Nanobody variants against a Rhabditida acyltransferase domain

The target was a 2-oxoacid dehydrogenase acyltransferase catalytic domain-containing protein from Rhabditida.

Target sequence, possibly a single domain: MLKEDKMIPISSYARTMVTSMTESLKIPRFGFCDEVNFDRIMTMRVELKKFEVTHSVRMSFMPIIIKAVSLALKKFPKLNAVMDKNVENVICKASHNISIAMDTPEGLVVPNIKHCEQLTLWEIAAELNRLQEAGSKMQIDPEDLKDGTFTLSNVGMIGGTYLVPVIMPPQLAIGAIGQISKLPRFDRQGNVCAASVVKFSWAADHRVIDGATVARFSNQVKRYLENPSNMIADLR

Starting nanobody, numbered sequentially rather than by an antibody scheme: QVQLQESGGGLVQAGGSLRLSCVASGRYFEKSLMVWFRQAPGKERKFVAAILQRATRYAESVKGRFTISRDNAKNTVHLQMNSLKPEDTAVYYCHSVILKFLIQYWGKGTQVTVSS

Here is the predicted structure of the unmutated complex.
């Protein structure tokens, strides 16, 4: 409940968003979609949740996905890049400032978690929780909105399996993360088993990023998430 | 899942008017950026007009002639096209961006033909 009246300039936000999205929709995009088996991530999250009280942090799937993406971005630095104003240079960023699309009472905001390449899963979860709470209170610090380098959107329960995400300029790439579904799949012995499947949909600015780069990046994220010991092996 | 269906295209003489409609199925219409694009034969698809809430933007080639509007009760966006010219001949596509998730959808398009 509000204790005092607030004036919020809705027309300024909508005008800014119309302009930026209109320009983004003109960008030629390469899209790549694949499914990822989350069975091992499901187990891993159950184990991590046992320590939520110790860390005073909620552990969703998103921090794990964010870290896997960050590890893969080390191998594909052009995907962690921004375009300069004159569309003359691609600036590969050393910091992995991963933007998370969030709905707020005032509309979409896209704050980012700074330096994901340097953060543990618990530190990423803590930052995500902080940003989510700040967003719900309309108190996101302007510094949390600056300097994003790659965007993730958790598309949840909107339906469908694969999606066409919209790139957030000046960033060059975005991923959309679908709902976890139980689907029948064949195991090595030819038997049908239930698998926890998540559909990932990637888009990249095809003017500067070729399709093979996006496909290899997607395969690397898939390897991390299907076999999380590979993430441990690549931690510093 | 969102589906977009355009209507209102057709043949019209130069100087005439048409009103295009796009009906969106599914939810999130009120939080969506709605966009019209057009594609002339042999040309790339080009931006025409966009609306989010009451905020609008137009391509320079259509300012003053075209008006985009929305009816949230009917999940419909309209493009009123006045003073039509032969160069407005194209397939007109409705496009939706669900901003909550940064995802997009396209309609199948409706043909507009302006004869001289």

All structures were predicted, and each change in binding reflects a computed score for the interface, not a measurement.

1. Replacing Y to D at position 105, in the binder's CDR3, was expected to reduce affinity greatly relative to the starting design. The tyrosine had only grazed target I158 and L163, yet with aspartate the nanobody could not be placed reliably on the target. A charge beside these hydrophobic residues may have been unfavorable, or the ring may have supported the binder's own loop.

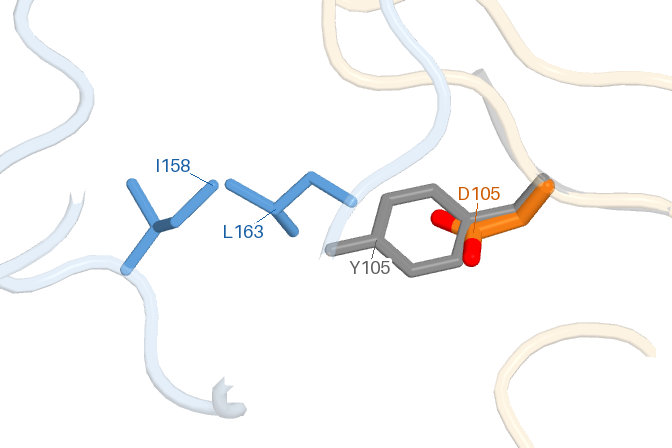
Y to D at position 105, overlaid on the earlier pose, with the old side chain in gray, the new one in orange and target I158 and L163 in blue. Dashes in these pictures mark polar contacts in a single prediction; the text counts only contacts that most of the models share.

2. The variant with R to D at position 27, in CDR1, was far inferior to the starting design by the score. The arginine had formed a hydrogen bond to the backbone of target M157, whereas the variant had no dependable binding pose. Aspartate is shorter, oppositely charged and unable to donate such a bond, and any of these differences could have mattered.

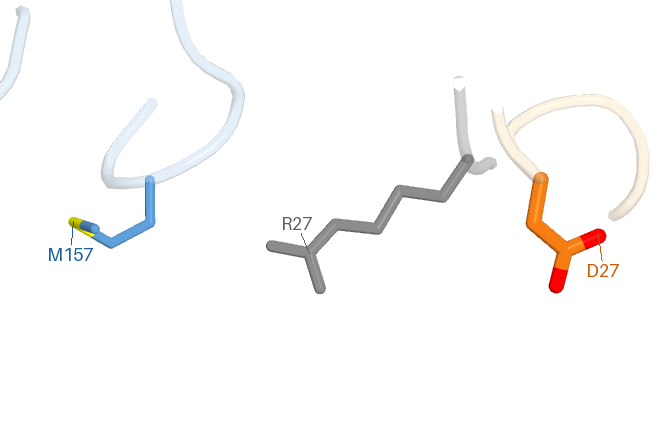
R to D at position 27 near target M157, overlaid on the earlier pose.

3. L to V at position 52, in CDR2, left predicted affinity about the same, and the starting design remained the running best. Leucine had rested against A14, M17 and V18 on a target helix. Valine kept A14 and V18 but no longer reached M17, while binder R57 gained packing against target E23. A shorter hydrophobic side chain appeared sufficient here.

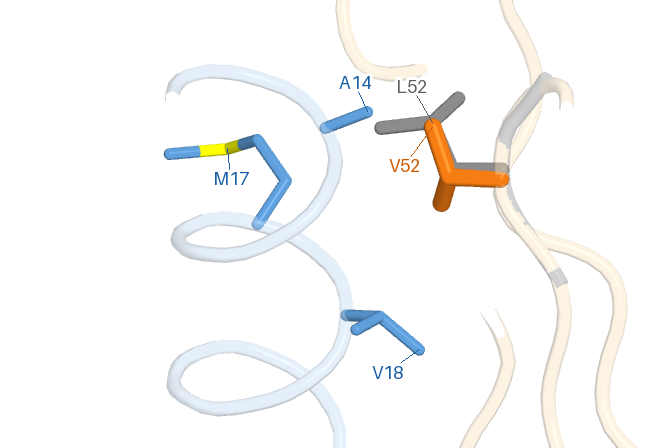
L to V at position 52, with target A14, M17 and V18.

4. With L to P at position 99, in CDR3, the variant was inferior by the score. Leucine had filled a hydrophobic patch made of target M17, M21 and L108, and the proline variant had no reliable placement. Proline has less reach and restricts the backbone, so it may have cost both packing and loop shape.

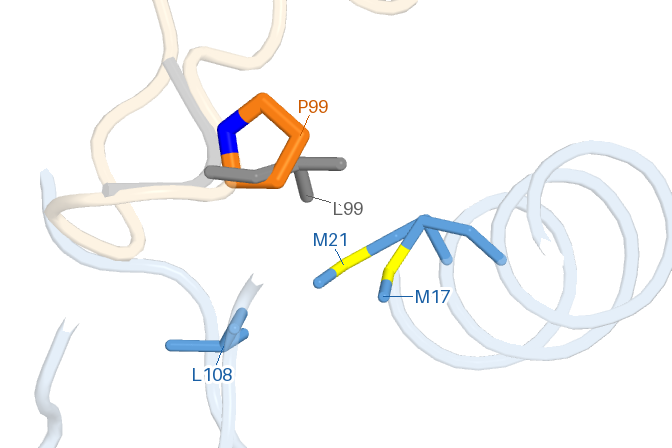
L to P at position 99, with target M17, M21 and L108.

5. A large reduction in affinity was expected from L to V at position 102, in CDR3. The leucine had nestled among target A101, L108, M168 and I174, with its backbone hydrogen-bonded to that of target V166. With valine, the binding pose became uncertain. The shorter, beta-branched side chain probably could not fill this pocket while preserving the backbone pairing.

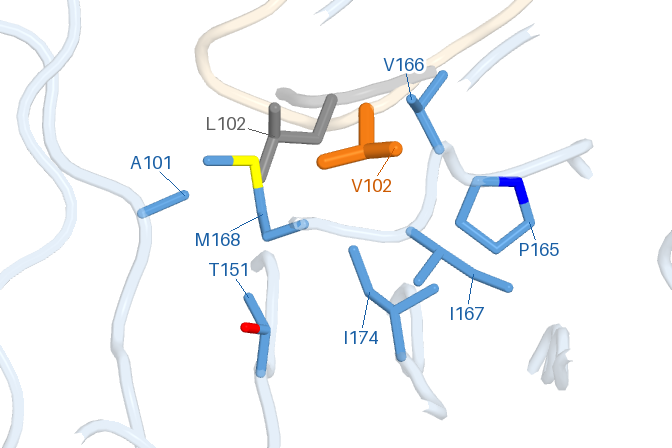
L to V at position 102, overlaid on the earlier pose among target residues including A101, V166, M168 and I174.

6. Q to I at position 53, in CDR2, was superior by the score, and this variant became the running best. Glutamine had made only marginal contact with target I10 and A14, whereas isoleucine packed against both. A hydrophobic side chain likely suited these two nonpolar residues better than a polar amide did.

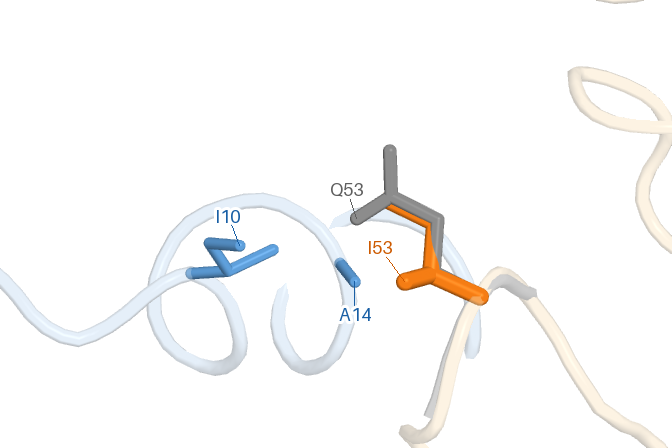
Q to I at position 53, with target I10 and A14.

7. Y to Q at position 28, in CDR1, was expected to reduce affinity sharply from the running best, which now carried I53. The tyrosine had just brushed target I158, but the glutamine variant gave no trustworthy pose. So light a contact did not explain the size of the loss, and the ring may also have helped to shape CDR1.

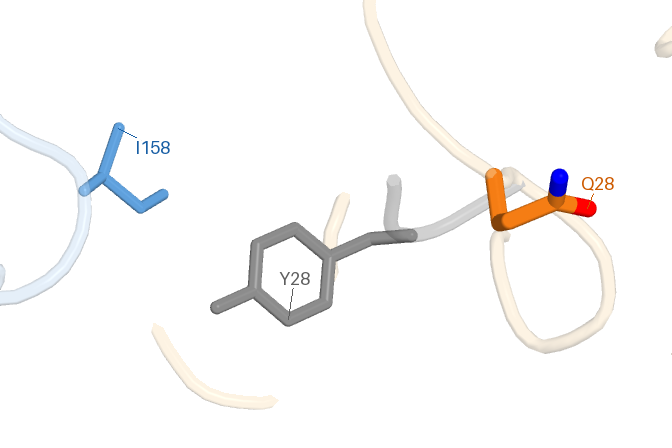
Y to Q at position 28 near target I158, overlaid on the earlier pose.

8. K to R at position 100, in CDR3, was about level with the running best by the score and was not kept. Lysine had lain against target D103. Arginine retained that contact, added a salt bridge to the same residue and reached target M157, but these extra interactions brought no predicted benefit.

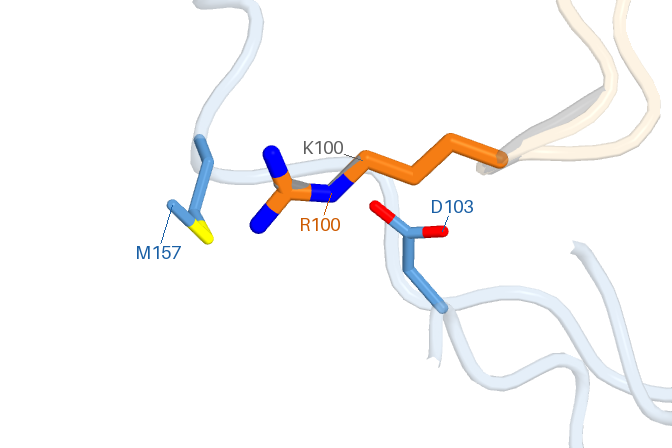
K to R at position 100, with target D103 and M157.

9. The replacement of L to R at position 52 gave a variant that was far inferior by the score. Where leucine had covered target A14, M17 and V18, arginine left the complex without a reliable arrangement. Since valine had been tolerated, the likely problem was a long, charged side chain on the nonpolar face of the helix.

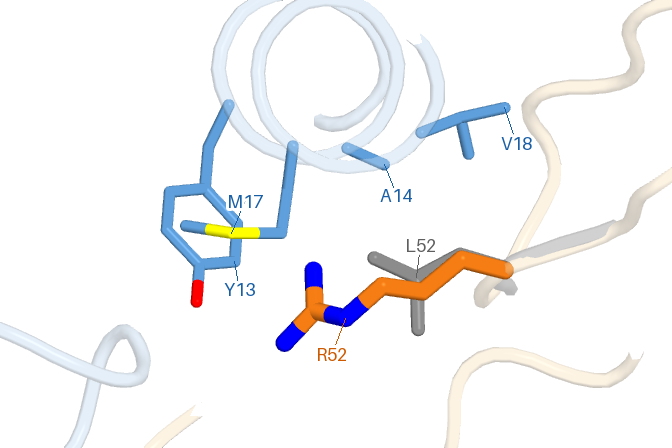
L to R at position 52, overlaid on the earlier pose beside target Y13, A14, M17 and V18.

10. Little change in affinity was expected from Q to E at position 104, in CDR3, and the running best stood. Glutamine had packed against target V164 and V166, paired its backbone with that of V164 and formed a hydrogen bond to the backbone of target P165. Glutamate kept the V164 and V166 contacts and exchanged the P165 bond for a salt bridge with target R29. Elsewhere, binder I53 lost its packing with target A14, as did binder L99 with target M21, so gains and losses may have cancelled.

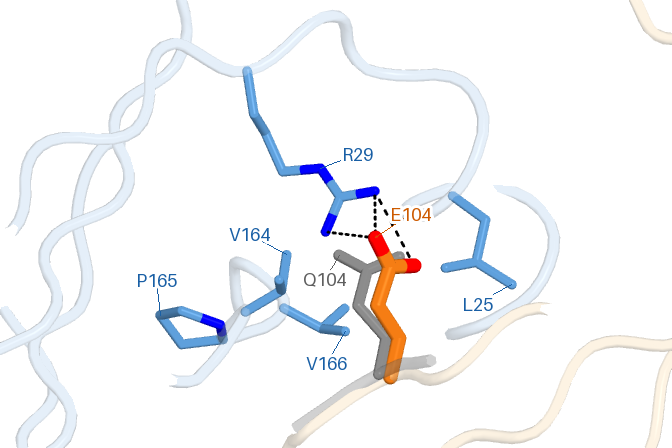
Q to E at position 104, with target L25, R29, V164, P165 and V166.

11. K to A at position 100 was expected to enhance affinity, and it joined I53 in the running best. Alanine lay against target D103 just as lysine had, so the contacts did not explain the gain. Given the neutral result for arginine, the site seemed not to need a positive charge, and a small side chain may have been easier to accommodate than either long, flexible one.

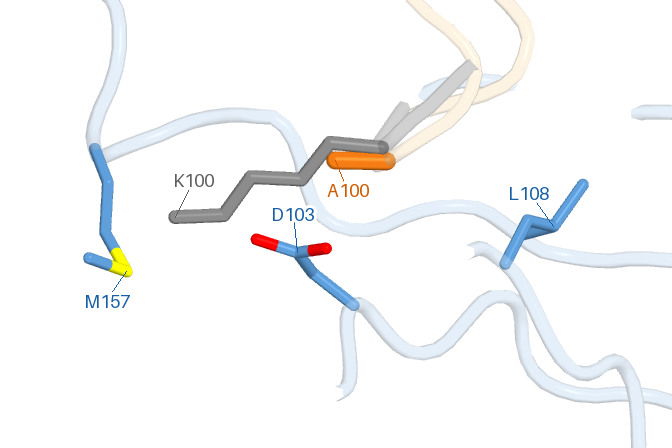
K to A at position 100, with target D103, L108 and M157.

12. By the score, Q to Y at position 104 was far inferior to the new running best. Glutamine had fitted along the target loop from V164 to V166 through packing and hydrogen bonds, while the tyrosine variant could not be positioned with confidence. A rigid aromatic ring may have been too bulky where the two backbones met.

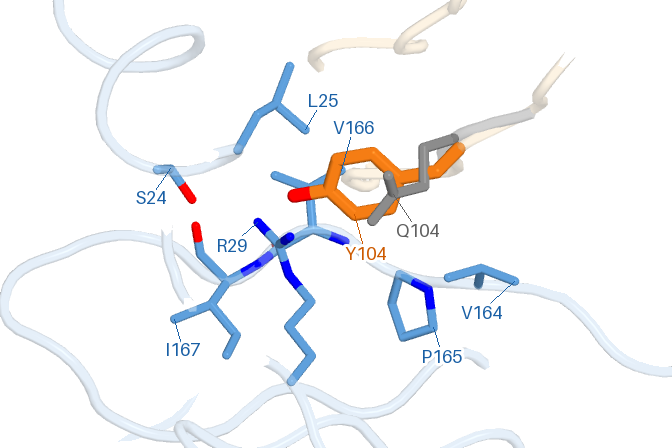
Q to Y at position 104, overlaid on the earlier pose near target residues including L25, R29 and V164 to V166.

13. V to M at position 35, in CDR1, was expected to reduce affinity. Valine had scarcely reached target L25, and methionine packed against it. However, binder V97 lost its own packing with L25, and binder L52 lost that with target V18. The longer side chain seemed to have gained its contact by disturbing others along the helix.

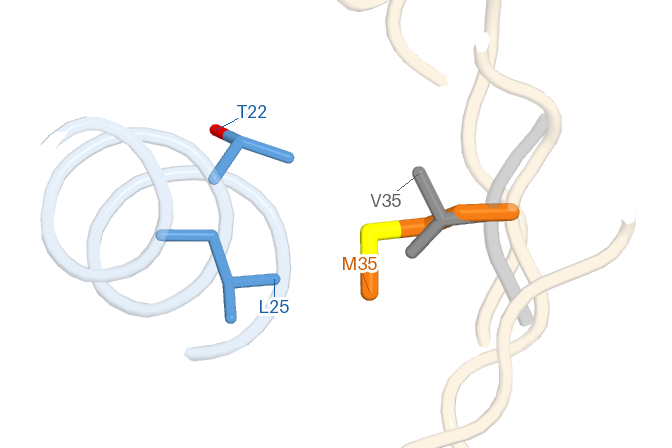
V to M at position 35, with target T22 and L25.

14. The variant carrying Q to W at position 104 was far inferior by the score. It had no credible pose in which to assess the contacts that glutamine had made with target V164, P165 and V166. Together with the tyrosine result, this suggested that the site had too little room for a large ring.

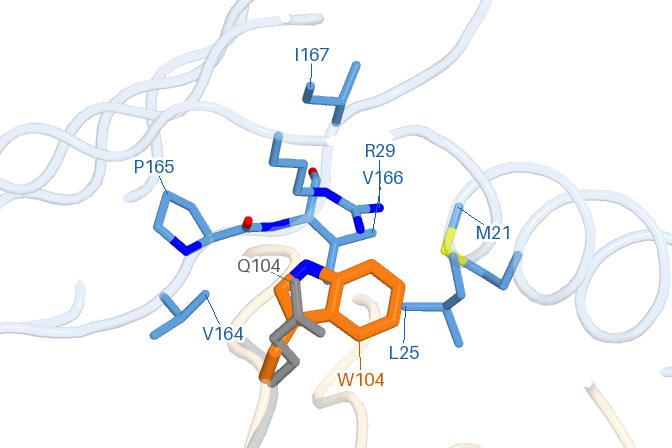
Q to W at position 104, overlaid on the earlier pose near target residues including M21, L25, R29 and V164 to V166.

15. L to G at position 99 was expected to reduce affinity greatly. In the running best, leucine sat against target M17 and M21, and with glycine the nanobody's placement became uncertain. Glycine loosens a backbone and proline stiffens it, yet both fared poorly, which pointed to the loss of leucine's hydrophobic packing as a shared cause.

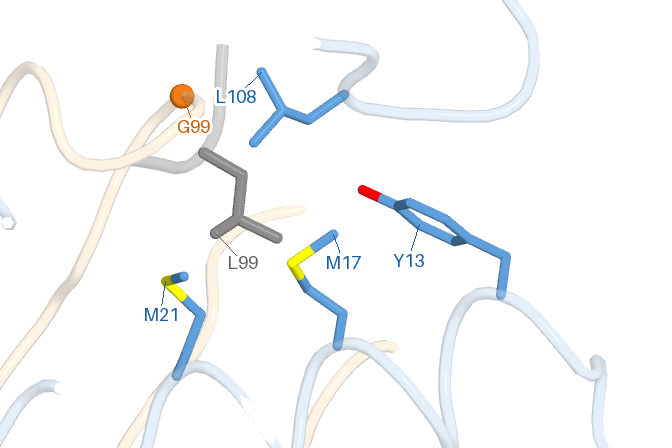
L to G at position 99, overlaid on the earlier pose beside target Y13, M17, M21 and L108.

16. Q to S at position 104 was superior by the score and was carried forward with I53 and A100. Serine preserved the backbone pairing with target V164, made a further hydrogen bond to that backbone and formed one with target R29. Glutamine's packing and its bond to target P165 were lost, along with the packing of binder I103 against P165. Glutamate had also reached R29 without benefit, so the advantage probably lay in making polar contacts from a compact side chain.

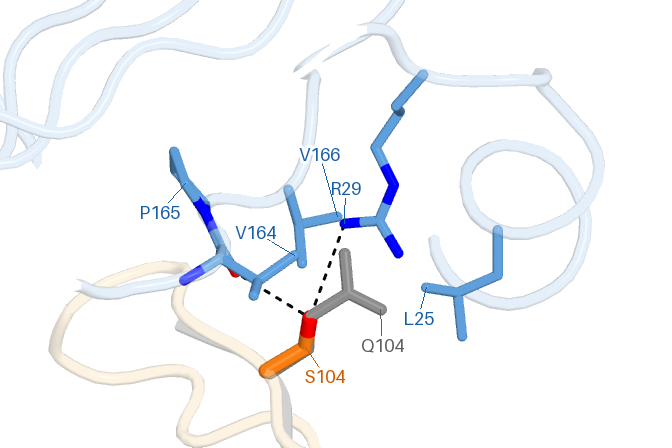
Q to S at position 104, with target L25, R29, V164, P165 and V166.

17. I to G at position 98, in CDR3, was far inferior to the running best by the score. Neither residue made a persistent contact with the target, and the variant even gained packing of binder F101 against target N154 and binder I103 against target P165. The contacts did not account for the loss. Isoleucine may have braced CDR3 from within the binder, which glycine could not do.

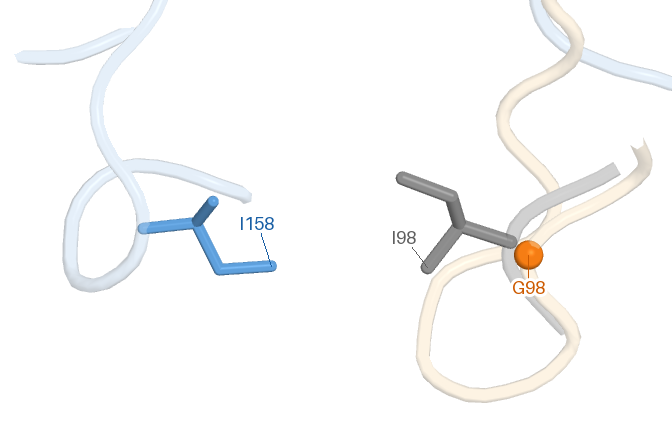
I to G at position 98, with target I158.

The best design overall was variant 16, which combined Q to I at position 53, K to A at position 100 and Q to S at position 104. It was far superior to the starting design by the score, and its interface was predicted with confidence.

Final sequence: QVQLQESGGGLVQAGGSLRLSCVASGRYFEKSLMVWFRQAPGKERKFVAAILIRATRYAESVKGRFTISRDNAKNTVHLQMNSLKPEDTAVYYCHSVILAFLISYWGKGTQVTVSS

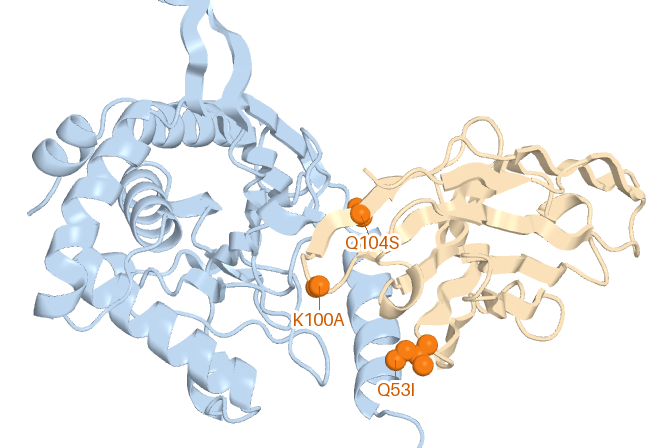
The whole final complex, with the target in pale blue, the binder in pale orange and the side chains that differ from the start as orange spheres.

Against this target, the predictions favored a largely hydrophobic CDR3 paired with the target's backbone, through hydrogen bonds from binder positions 102 and 104 to target V166 and V164, respectively. Leucine was preferred at binder position 102, in the pocket of target A101, L108, M168 and I174, and at position 99, against target M17 and M21. Binder F101 and I103 together covered target V155, I158 and L163, although neither was varied. Small side chains did best at two CDR3 positions: alanine at 100, beside target D103, and hydrogen-bonding serine at 104, beside target R29 and V164.

The target's helical surface from A14 to L25 carried the other main part of the interface. It was met by binder L33, F37, F47, L52, A55, H95 and V97, with binder R57 adding a salt bridge to target E23. Here the predictions favored aliphatic residues in CDR2, with leucine or valine at 52 and isoleucine at 53, although the packing first seen for I53 was not among the final design's steady contacts.

The predictions argued against large rings at binder position 104, arginine at 52, methionine at 35 and shorter side chains at 99 or 102. They also favored keeping binder R27, Y28, I98 and Y105, whose replacements were costly despite their limited or absent target contacts. New salt bridges at positions 100 and 104 brought no expected gain in affinity, which suggested that fit mattered more there than charge pairing.